The target was a DUF2513 domain-containing protein from Oscillospiraceae, possibly a single domain of it, and the binder was a helical minibinder of 85 residues.

Target sequence: MKRDMDLIRDILLQIEKQDINMSQYEPIAVEGHTPMEVMQHVKLMEQRGLVKDCLYDFACNTCVRTITWEGYDYLELIRQDTIWNKTKKTIAEKGLAITVGTIKTIATAFITAAAEGVANSIIKNGGQV

Starting binder sequence: GEEARRLREIRAISAMLDSDEEFARFLGSLSPEDAAWFALPEVREHLREFLRPAEAGDPRYRALFVEQSRTNRRLRLALRFVASQ

Modelled complex:
């Protein structure tokens, strides 16, 4: 099974949407992906430390109770489609392996550059609203 | 009791999954669609990984086994097969 980093992002977003007041976890479902595919990715995410307290049933349904601190920091880098798409494009153009590590490095560079541009605009424009 | 029966069921399915001969007989007892699903190597390995914590007595996996023995058609197929052996 090929690791799909788009699927990993979508799984994190689905877990985050869960109502924390519910007494039971809902199985994670992502359109266009089988329960087996989702389960195998969640197992990789658990090994990488992005999520924890996972439960995998006989039917290959997956429940996840917790996104870890590292998982949230990762999701915040790639949550926005603009950053995510630029990050993937740059990794492909540079011939880099697509991994949590390369994604974090490239996404962080885009976010840093955007923050510098905003700060510079505020300084030059006298903090215009 | 019931705990002993559940453990025997878990062990029987595990033994079937670990024997190519028994597994082939199991597949032969199924519809083509169900046999195709069980024959996927990733499914066979997943089922072993599900049964391992259940056999070890993990209460979450034991509860899942009990629940899904009633609600999951494919687990019921495996249970029926091992009961007939």

The target site centred on a stretch of strand and loop from Asp53 to Cys60, including Leu55, Asp57 and Phe58. It also took in Met36, Met39 and Lys43 on the helical surface and the loop residues Ser23 and Tyr25.

All structures and binding effects described here came from computation rather than measurement. Each trial mutated the template, meaning the best design so far, and was compared with it.

## Trial 1

Three binder mutations were combined: histidine 46 to asparagine, leucine 47 to glutamine and glutamate 67 to tyrosine. His46 had touched the target's Met39, Cys60 and Asp57 backbone, Leu47 had lain against target Phe58, and Glu67 had lacked a steady partner.

The combination was predicted to boost binding and became the template. Asn46 kept the histidine's contacts, Gln47 added a hydrogen bond to the Phe58 backbone, and Tyr67 met target Tyr25. Either addition could have helped, but neither was isolated.

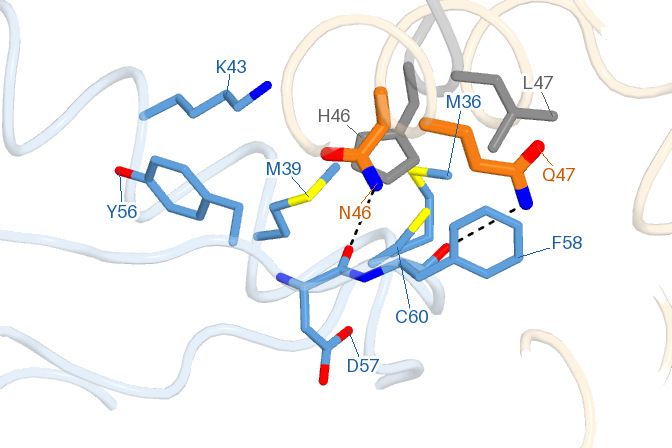
Histidine 46 to asparagine and leucine 47 to glutamine near target Met39, Asp57, Phe58 and Cys60, with old side chains gray, new ones orange and target residues blue. The close-ups each come from a single predicted structure, whose polar contacts are dashed; some don't hold up in repeat predictions, and the text doesn't count them.

## Trial 2

Binder glutamine 47 was changed to aspartate and alanine 63 to glutamate. Gln47 had bonded to the target's Phe58 backbone, while Ala63 had only grazed target Tyr25.

The pair was predicted to diminish binding and was dropped. Asp47 bonded to the target's Ala59 backbone instead, Glu63 bonded to Tyr25, and binder Glu49 lost its salt bridge to target Lys43. The new bonds may not have repaid the cost of placing a charge against Phe58.

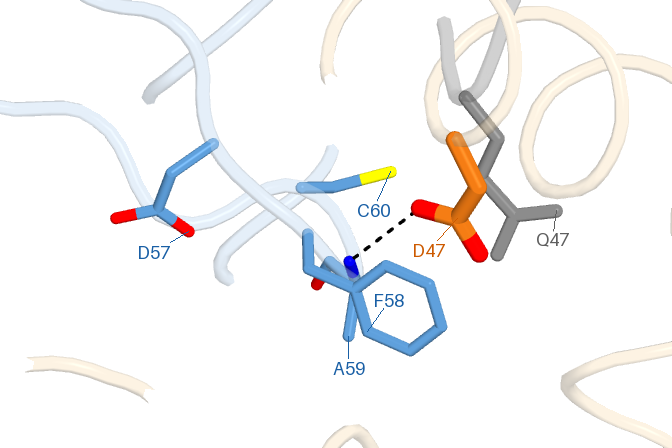
Glutamine 47 to aspartate, with target Asp57, Phe58, Ala59 and Cys60.

## Trial 3

The binder's glutamate 49 was mutated to leucine and tyrosine 61 to phenylalanine. Glu49 had paired with target Lys43, and Tyr61 had rested on target Leu55.

Predicted binding diminished sharply, so the template stood. Phe61 still touched Leu55, but Leu49 found no steady partner, and binder Leu64 and Tyr67 left target Tyr25. A hydrophobic residue probably suited the lysine's surroundings poorly, although losing the tyrosine hydroxyl may also have mattered.

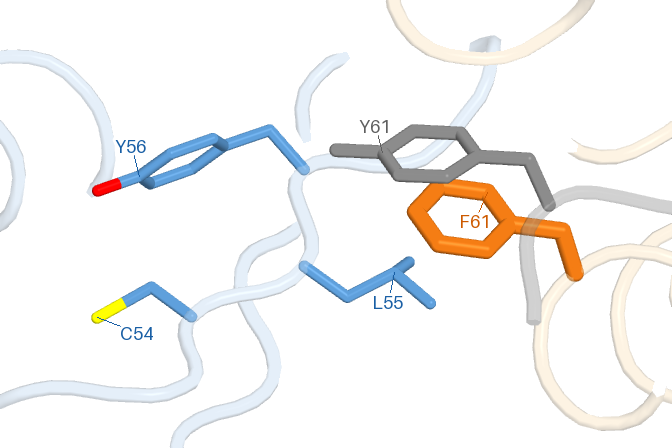
Tyrosine 61 to phenylalanine, with target Cys54, Leu55 and Tyr56.

## Trial 4

This trial changed binder arginine 60 to tyrosine and leucine 75 to arginine. The original residues had contacted target Leu55 and Phe58, respectively.

The mutations were predicted to be severely damaging and were discarded. The complex could not be modelled reliably, leaving the new contacts unknown. A charge in the hydrophobic surroundings of Phe58 was one plausible cause.

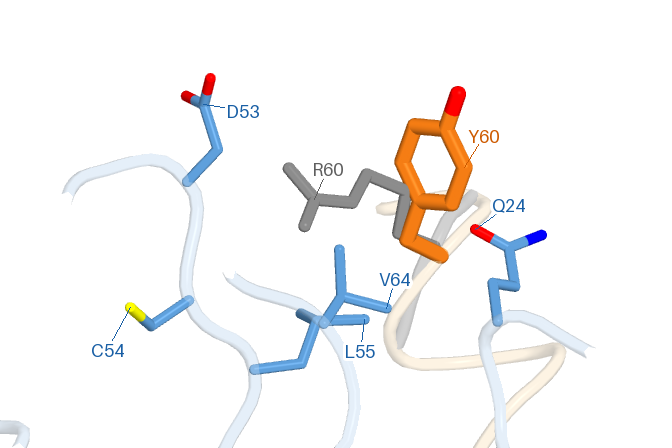
Arginine 60 to tyrosine, overlaid on the earlier design's pose, near target Asp53, Cys54 and Leu55.

## Trial 5

Binder phenylalanine 50, which had lain against target Asp57 and Phe58, was mutated to tyrosine.

This was predicted to be advantageous and was carried forward. Tyr50 preserved both contacts, and binder Tyr61 gained a hydrogen bond to the target's Tyr56 backbone. The hydroxyl may have suited this partly polar spot while the ring maintained the packing.

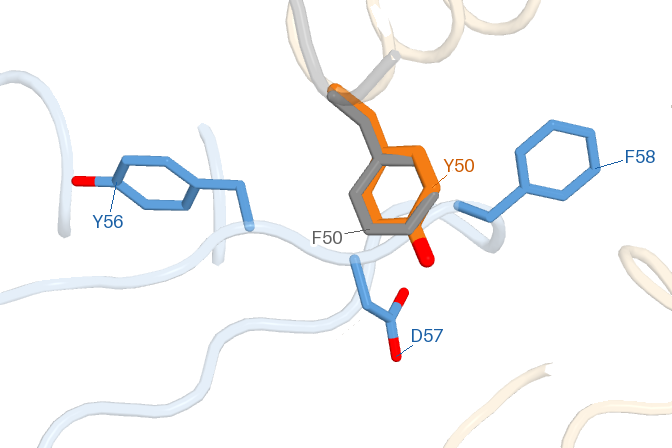
Phenylalanine 50 to tyrosine, with target Tyr56, Asp57 and Phe58.

## Trial 6

The binder's phenylalanine 38, another neighbour of target Phe58, was changed to tyrosine.

The mutation was predicted to diminish binding greatly and was rejected. Tyr38 still touched Phe58, but binder Tyr67 lost a hydrogen bond to target Glu26, and binder Arg60 approached the like-charged target Arg65. Burying a hydroxyl may have shifted the binder unfavorably.

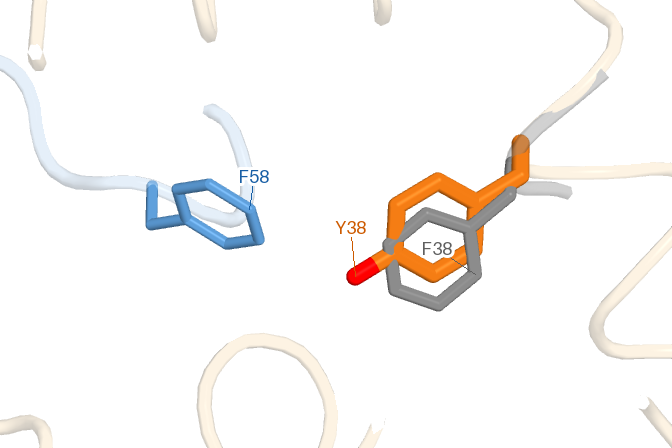
Phenylalanine 38 to tyrosine, beside target Phe58.

## Trial 7

Binder glutamate 49, the salt-bridge partner of target Lys43, was mutated to phenylalanine.

A heavily damaging effect was predicted, and the template was retained. Phe49 made no lasting target contact. As with leucine, a nonpolar side chain seemed ill-suited to this position beside a charge.

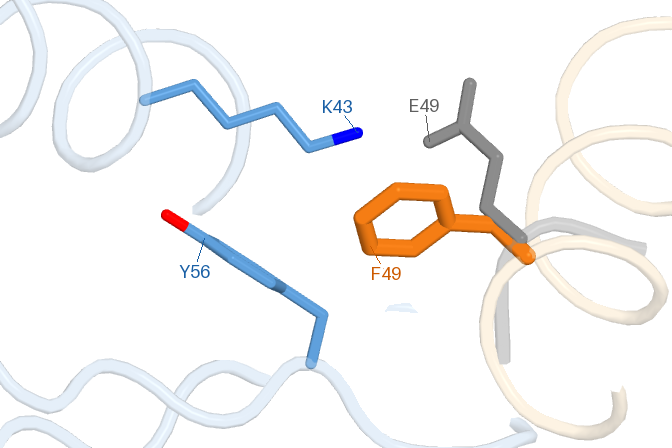
Glutamate 49 to phenylalanine, with target Lys43 and Tyr56.

## Trial 8

Binder glutamate 49, still paired with target Lys43, was next changed to glutamine.

The substitution was predicted to be tolerated but offered no gain and was not adopted. Gln49 only brushed Lys43. The salt bridge therefore appeared dispensable, suggesting that polarity mattered more here than charge.

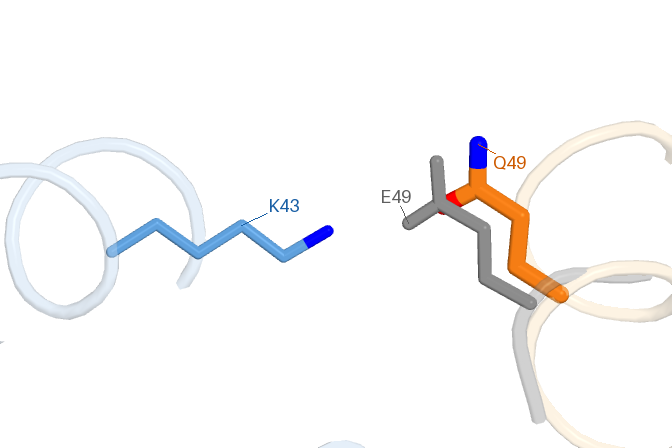
Glutamate 49 to glutamine, beside target Lys43.

## Trial 9

Binder tyrosine 67 was mutated to arginine. The tyrosine had leaned on target Tyr25 and hydrogen-bonded to target Glu26.

Binding was predicted to diminish, so Tyr67 stayed. Arg67 reached Tyr25 but formed no bond with Glu26, despite its opposite charge. An aromatic ring probably fitted this patch better than a flexible chain.

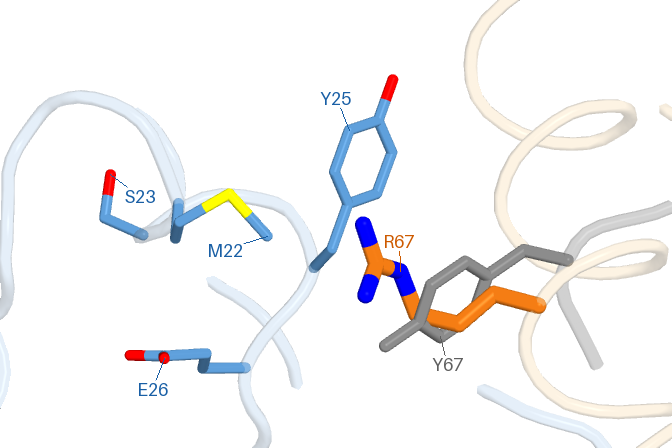
Tyrosine 67 to arginine, with target Met22, Ser23, Tyr25 and Glu26.

## Trial 10

The binder's tryptophan 37 was changed to phenylalanine and proline 53 to lysine. Trp37 had touched target Ala59, whereas Pro53 had made no consistent target contact.

Together they were predicted to boost binding, and both entered the template. Phe37 still met Ala59, Lys53 found no partner, and binder Glu49 and Tyr67 lost their bonds to target Lys43 and Glu26. The contacts did not explain the gain. A smaller ring may have fitted better, or removing proline may have steadied the helix.

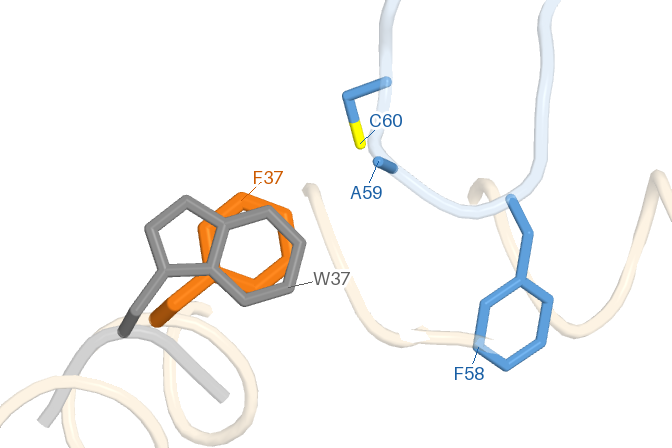
Tryptophan 37 to phenylalanine, with target Phe58, Ala59 and Cys60.

## Trial 11

Binder phenylalanine 23, in the second helix and away from the target, was mutated to histidine.

The predicted effect was neutral, and the template was unchanged. His23 also lay outside the interface, which probably explained the result.

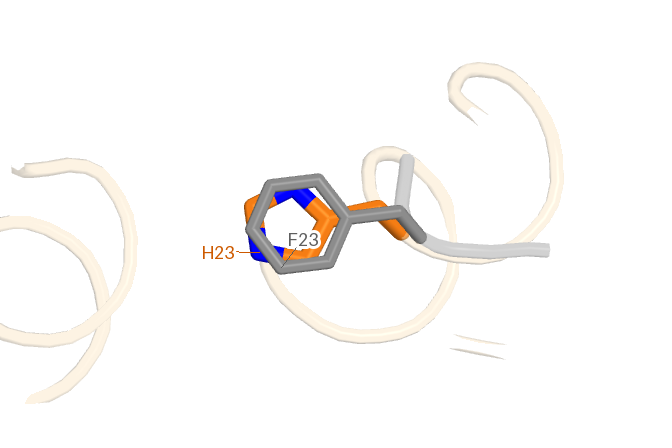
Phenylalanine 23 to histidine, with no target residue near enough to draw.

## Trial 12

This trial changed binder isoleucine 13 to leucine, valine 43 to glutamate and alanine 78 to serine. Ile13 and Ala78 had contacted target Phe58, and Val43 had touched target Cys60.

The set was predicted to be highly damaging and was dropped. No dependable binding arrangement emerged. Making two nonpolar contacts polar or charged may have been responsible, though no single mutation could be blamed.

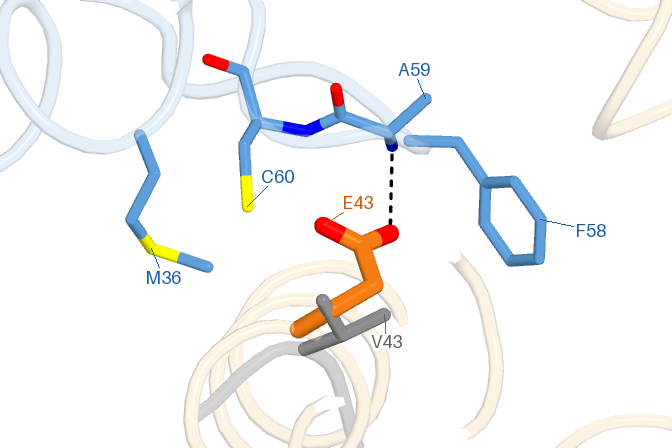
Valine 43 to glutamate, with target Met36, Phe58, Ala59 and Cys60.

## Trial 13

Binder leucine 51 was mutated to tyrosine, glutamine 68 to arginine and leucine 75 to phenylalanine. Both leucines had touched target Phe58, Leu51 only faintly, while Gln68 had hydrogen-bonded to target Asp57 and the Phe58 backbone.

Predicted binding diminished steeply, and none was kept. The binder could not be placed with confidence. Three larger side chains may have overcrowded the space around Phe58.

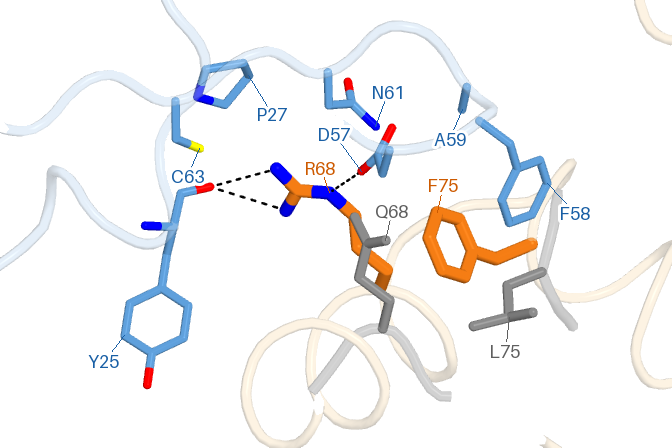
Glutamine 68 to arginine and leucine 75 to phenylalanine, near target Tyr25, Asp57, Phe58 and Ala59.

## Trial 14

Binder serine 69, a fifth-helix residue without a steady target partner, was changed to alanine.

This was predicted to be damaging, so serine remained. Ala69 likewise lacked a partner, and the contacts offered no explanation. The hydroxyl may have supported the binder's own structure.

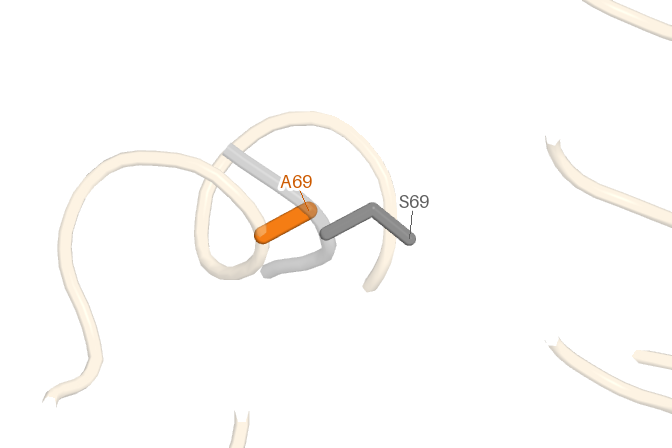
Serine 69 to alanine, with no target residue close enough to show.

## Trial 15

The binder's serine 19, in a loop, was mutated to aspartate and arginine 76, in the sixth helix, to glutamine. Neither had consistently engaged the target.

The pair was predicted to be tolerated without benefit and was left out. Neither replacement gained a contact, suggesting that charge at these positions mattered little.

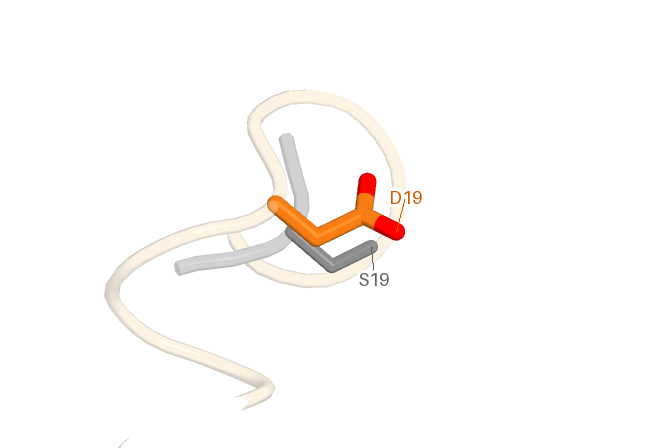
Serine 19 to aspartate, with no target residue in drawing range.

## Trial 16

Binder tyrosine 50, which had rested against target Asp57 and Phe58, was changed to asparagine.

The template prevailed, as the mutation was predicted to diminish binding. Asn50 traded both contacts for a hydrogen bond to the target's Tyr56 backbone, and binder Gln68 lost its bond to Phe58. The new bond apparently could not replace an aromatic surface.

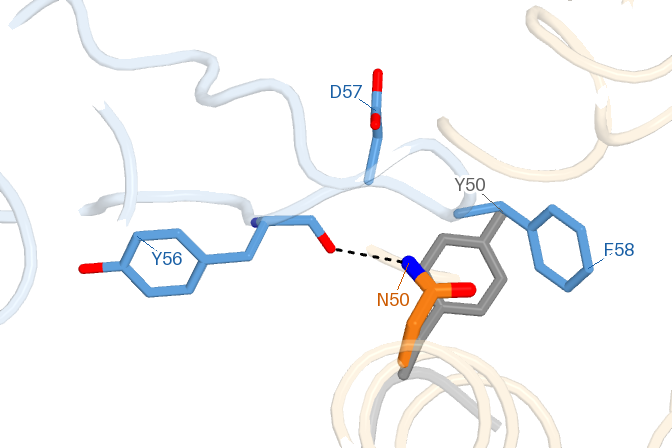
Tyrosine 50 to asparagine, with target Tyr56, Asp57 and Phe58.

## Trial 17

In the binder, serine 69 to alanine was combined with asparagine 72 to threonine. Ser69 had lacked a steady partner, and the loop residue Asn72 had skimmed target Asp57, Phe58 and Ala59.

The combination was predicted to be strongly damaging and was discarded. Thr72 lightly touched target Ala59 and Asn61, while binder Phe37 and Asn46 gained contacts with target Cys60 and Lys43. The loss exceeded that from Ala69 alone, perhaps because branched threonine strained the loop.

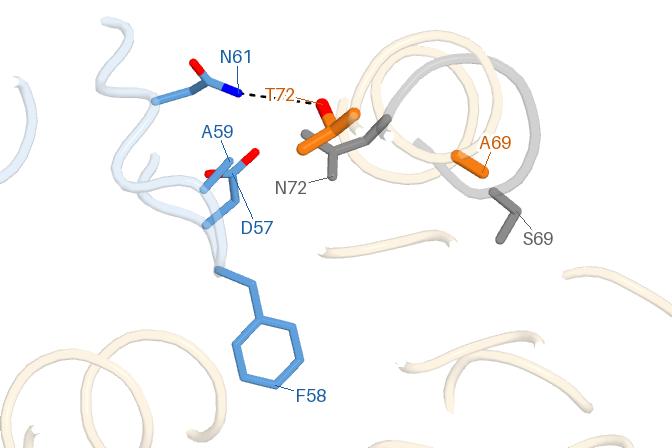
Asparagine 72 to threonine and serine 69 to alanine, with target Asp57, Phe58, Ala59 and Asn61.

## Trial 18

Binder glutamine 68, hydrogen-bonded to target Asp57 and the Phe58 backbone, was mutated to serine.

Binding was predicted to stay about level, and Gln68 was retained. Ser68 scarcely reached Asp57, but binder Asn72 bonded to it instead, and binder Ala63 and Tyr67 gained contacts with target Tyr25 and Glu26. These probably compensated.

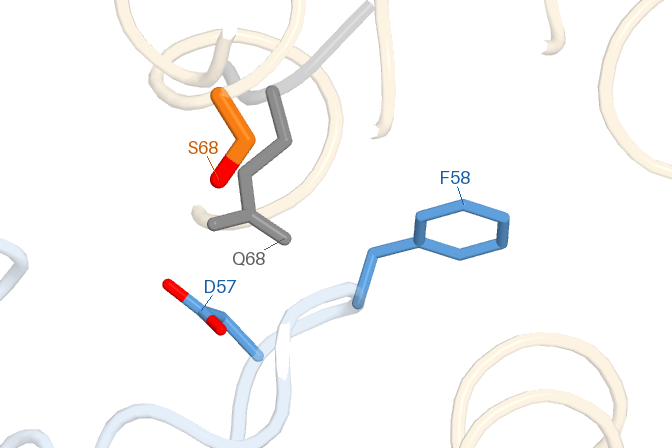
Glutamine 68 to serine, with target Asp57 and Phe58.

## Trial 19

Binder phenylalanine 37 was changed to methionine and tyrosine 61 to tryptophan. Phe37 had touched target Ala59, while Tyr61 had contacted the target's Leu55 and bonded to its Tyr56 backbone.

The pair was predicted to diminish binding markedly and was rejected. Met37 lost Ala59, and Trp61 kept only Leu55. Binder Tyr67 also left target Tyr25, and binder Arg60 neared target Arg65. Lost contacts and charge repulsion may both have contributed.

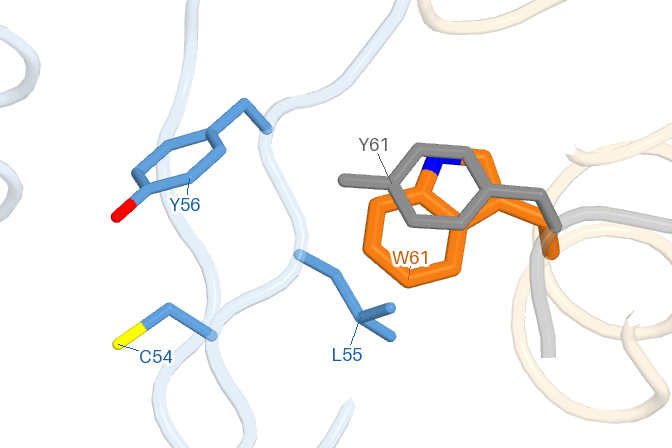
Tyrosine 61 to tryptophan, with target Cys54, Leu55 and Tyr56.

## Overall best design

The best design came from trial 10 and was predicted to bind far better than the start, with a confidently modelled interface. Its new residues were Phe37, Asn46, Gln47, Tyr50, Lys53 and Tyr67.

Final binder sequence: GEEARRLREIRAISAMLDSDEEFARFLGSLSPEDAAFFALPEVRENQREYLRKAEAGDPRYRALFVYQSRTNRRLRLALRFVASQ

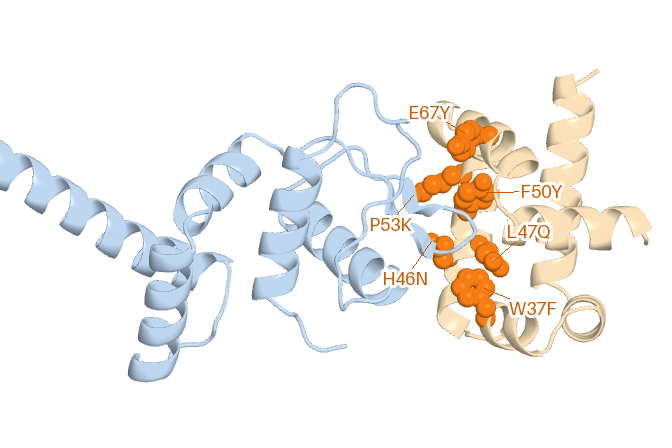
The final complex, with the target pale blue, the binder pale orange and side chains differing from the start as orange spheres.

## What the predictions favored

The predictions favored surrounding target Phe58 with largely nonpolar binder side chains, including Ile13, Phe38, Leu75 and Ala78, with Phe37 and Val43 covering the adjacent target Ala59 and Cys60. Neutral amides at binder positions 46 and 47 bonded to the target backbone. Tyrosine did best among the residues tried at binder positions 50, 61 and 67, facing target Asp57, Leu55 and Tyr25, although position 61 was never varied alone. Binder position 49 appeared to need polarity rather than charge, and position 68 accepted glutamine or serine.

The predictions argued against a hydroxyl at binder position 38, hydrophobic residues at 49 and alanine at 69, especially alongside threonine at 72. On the evidence of combined mutations, they also disfavored added charge or bulk around target Phe58.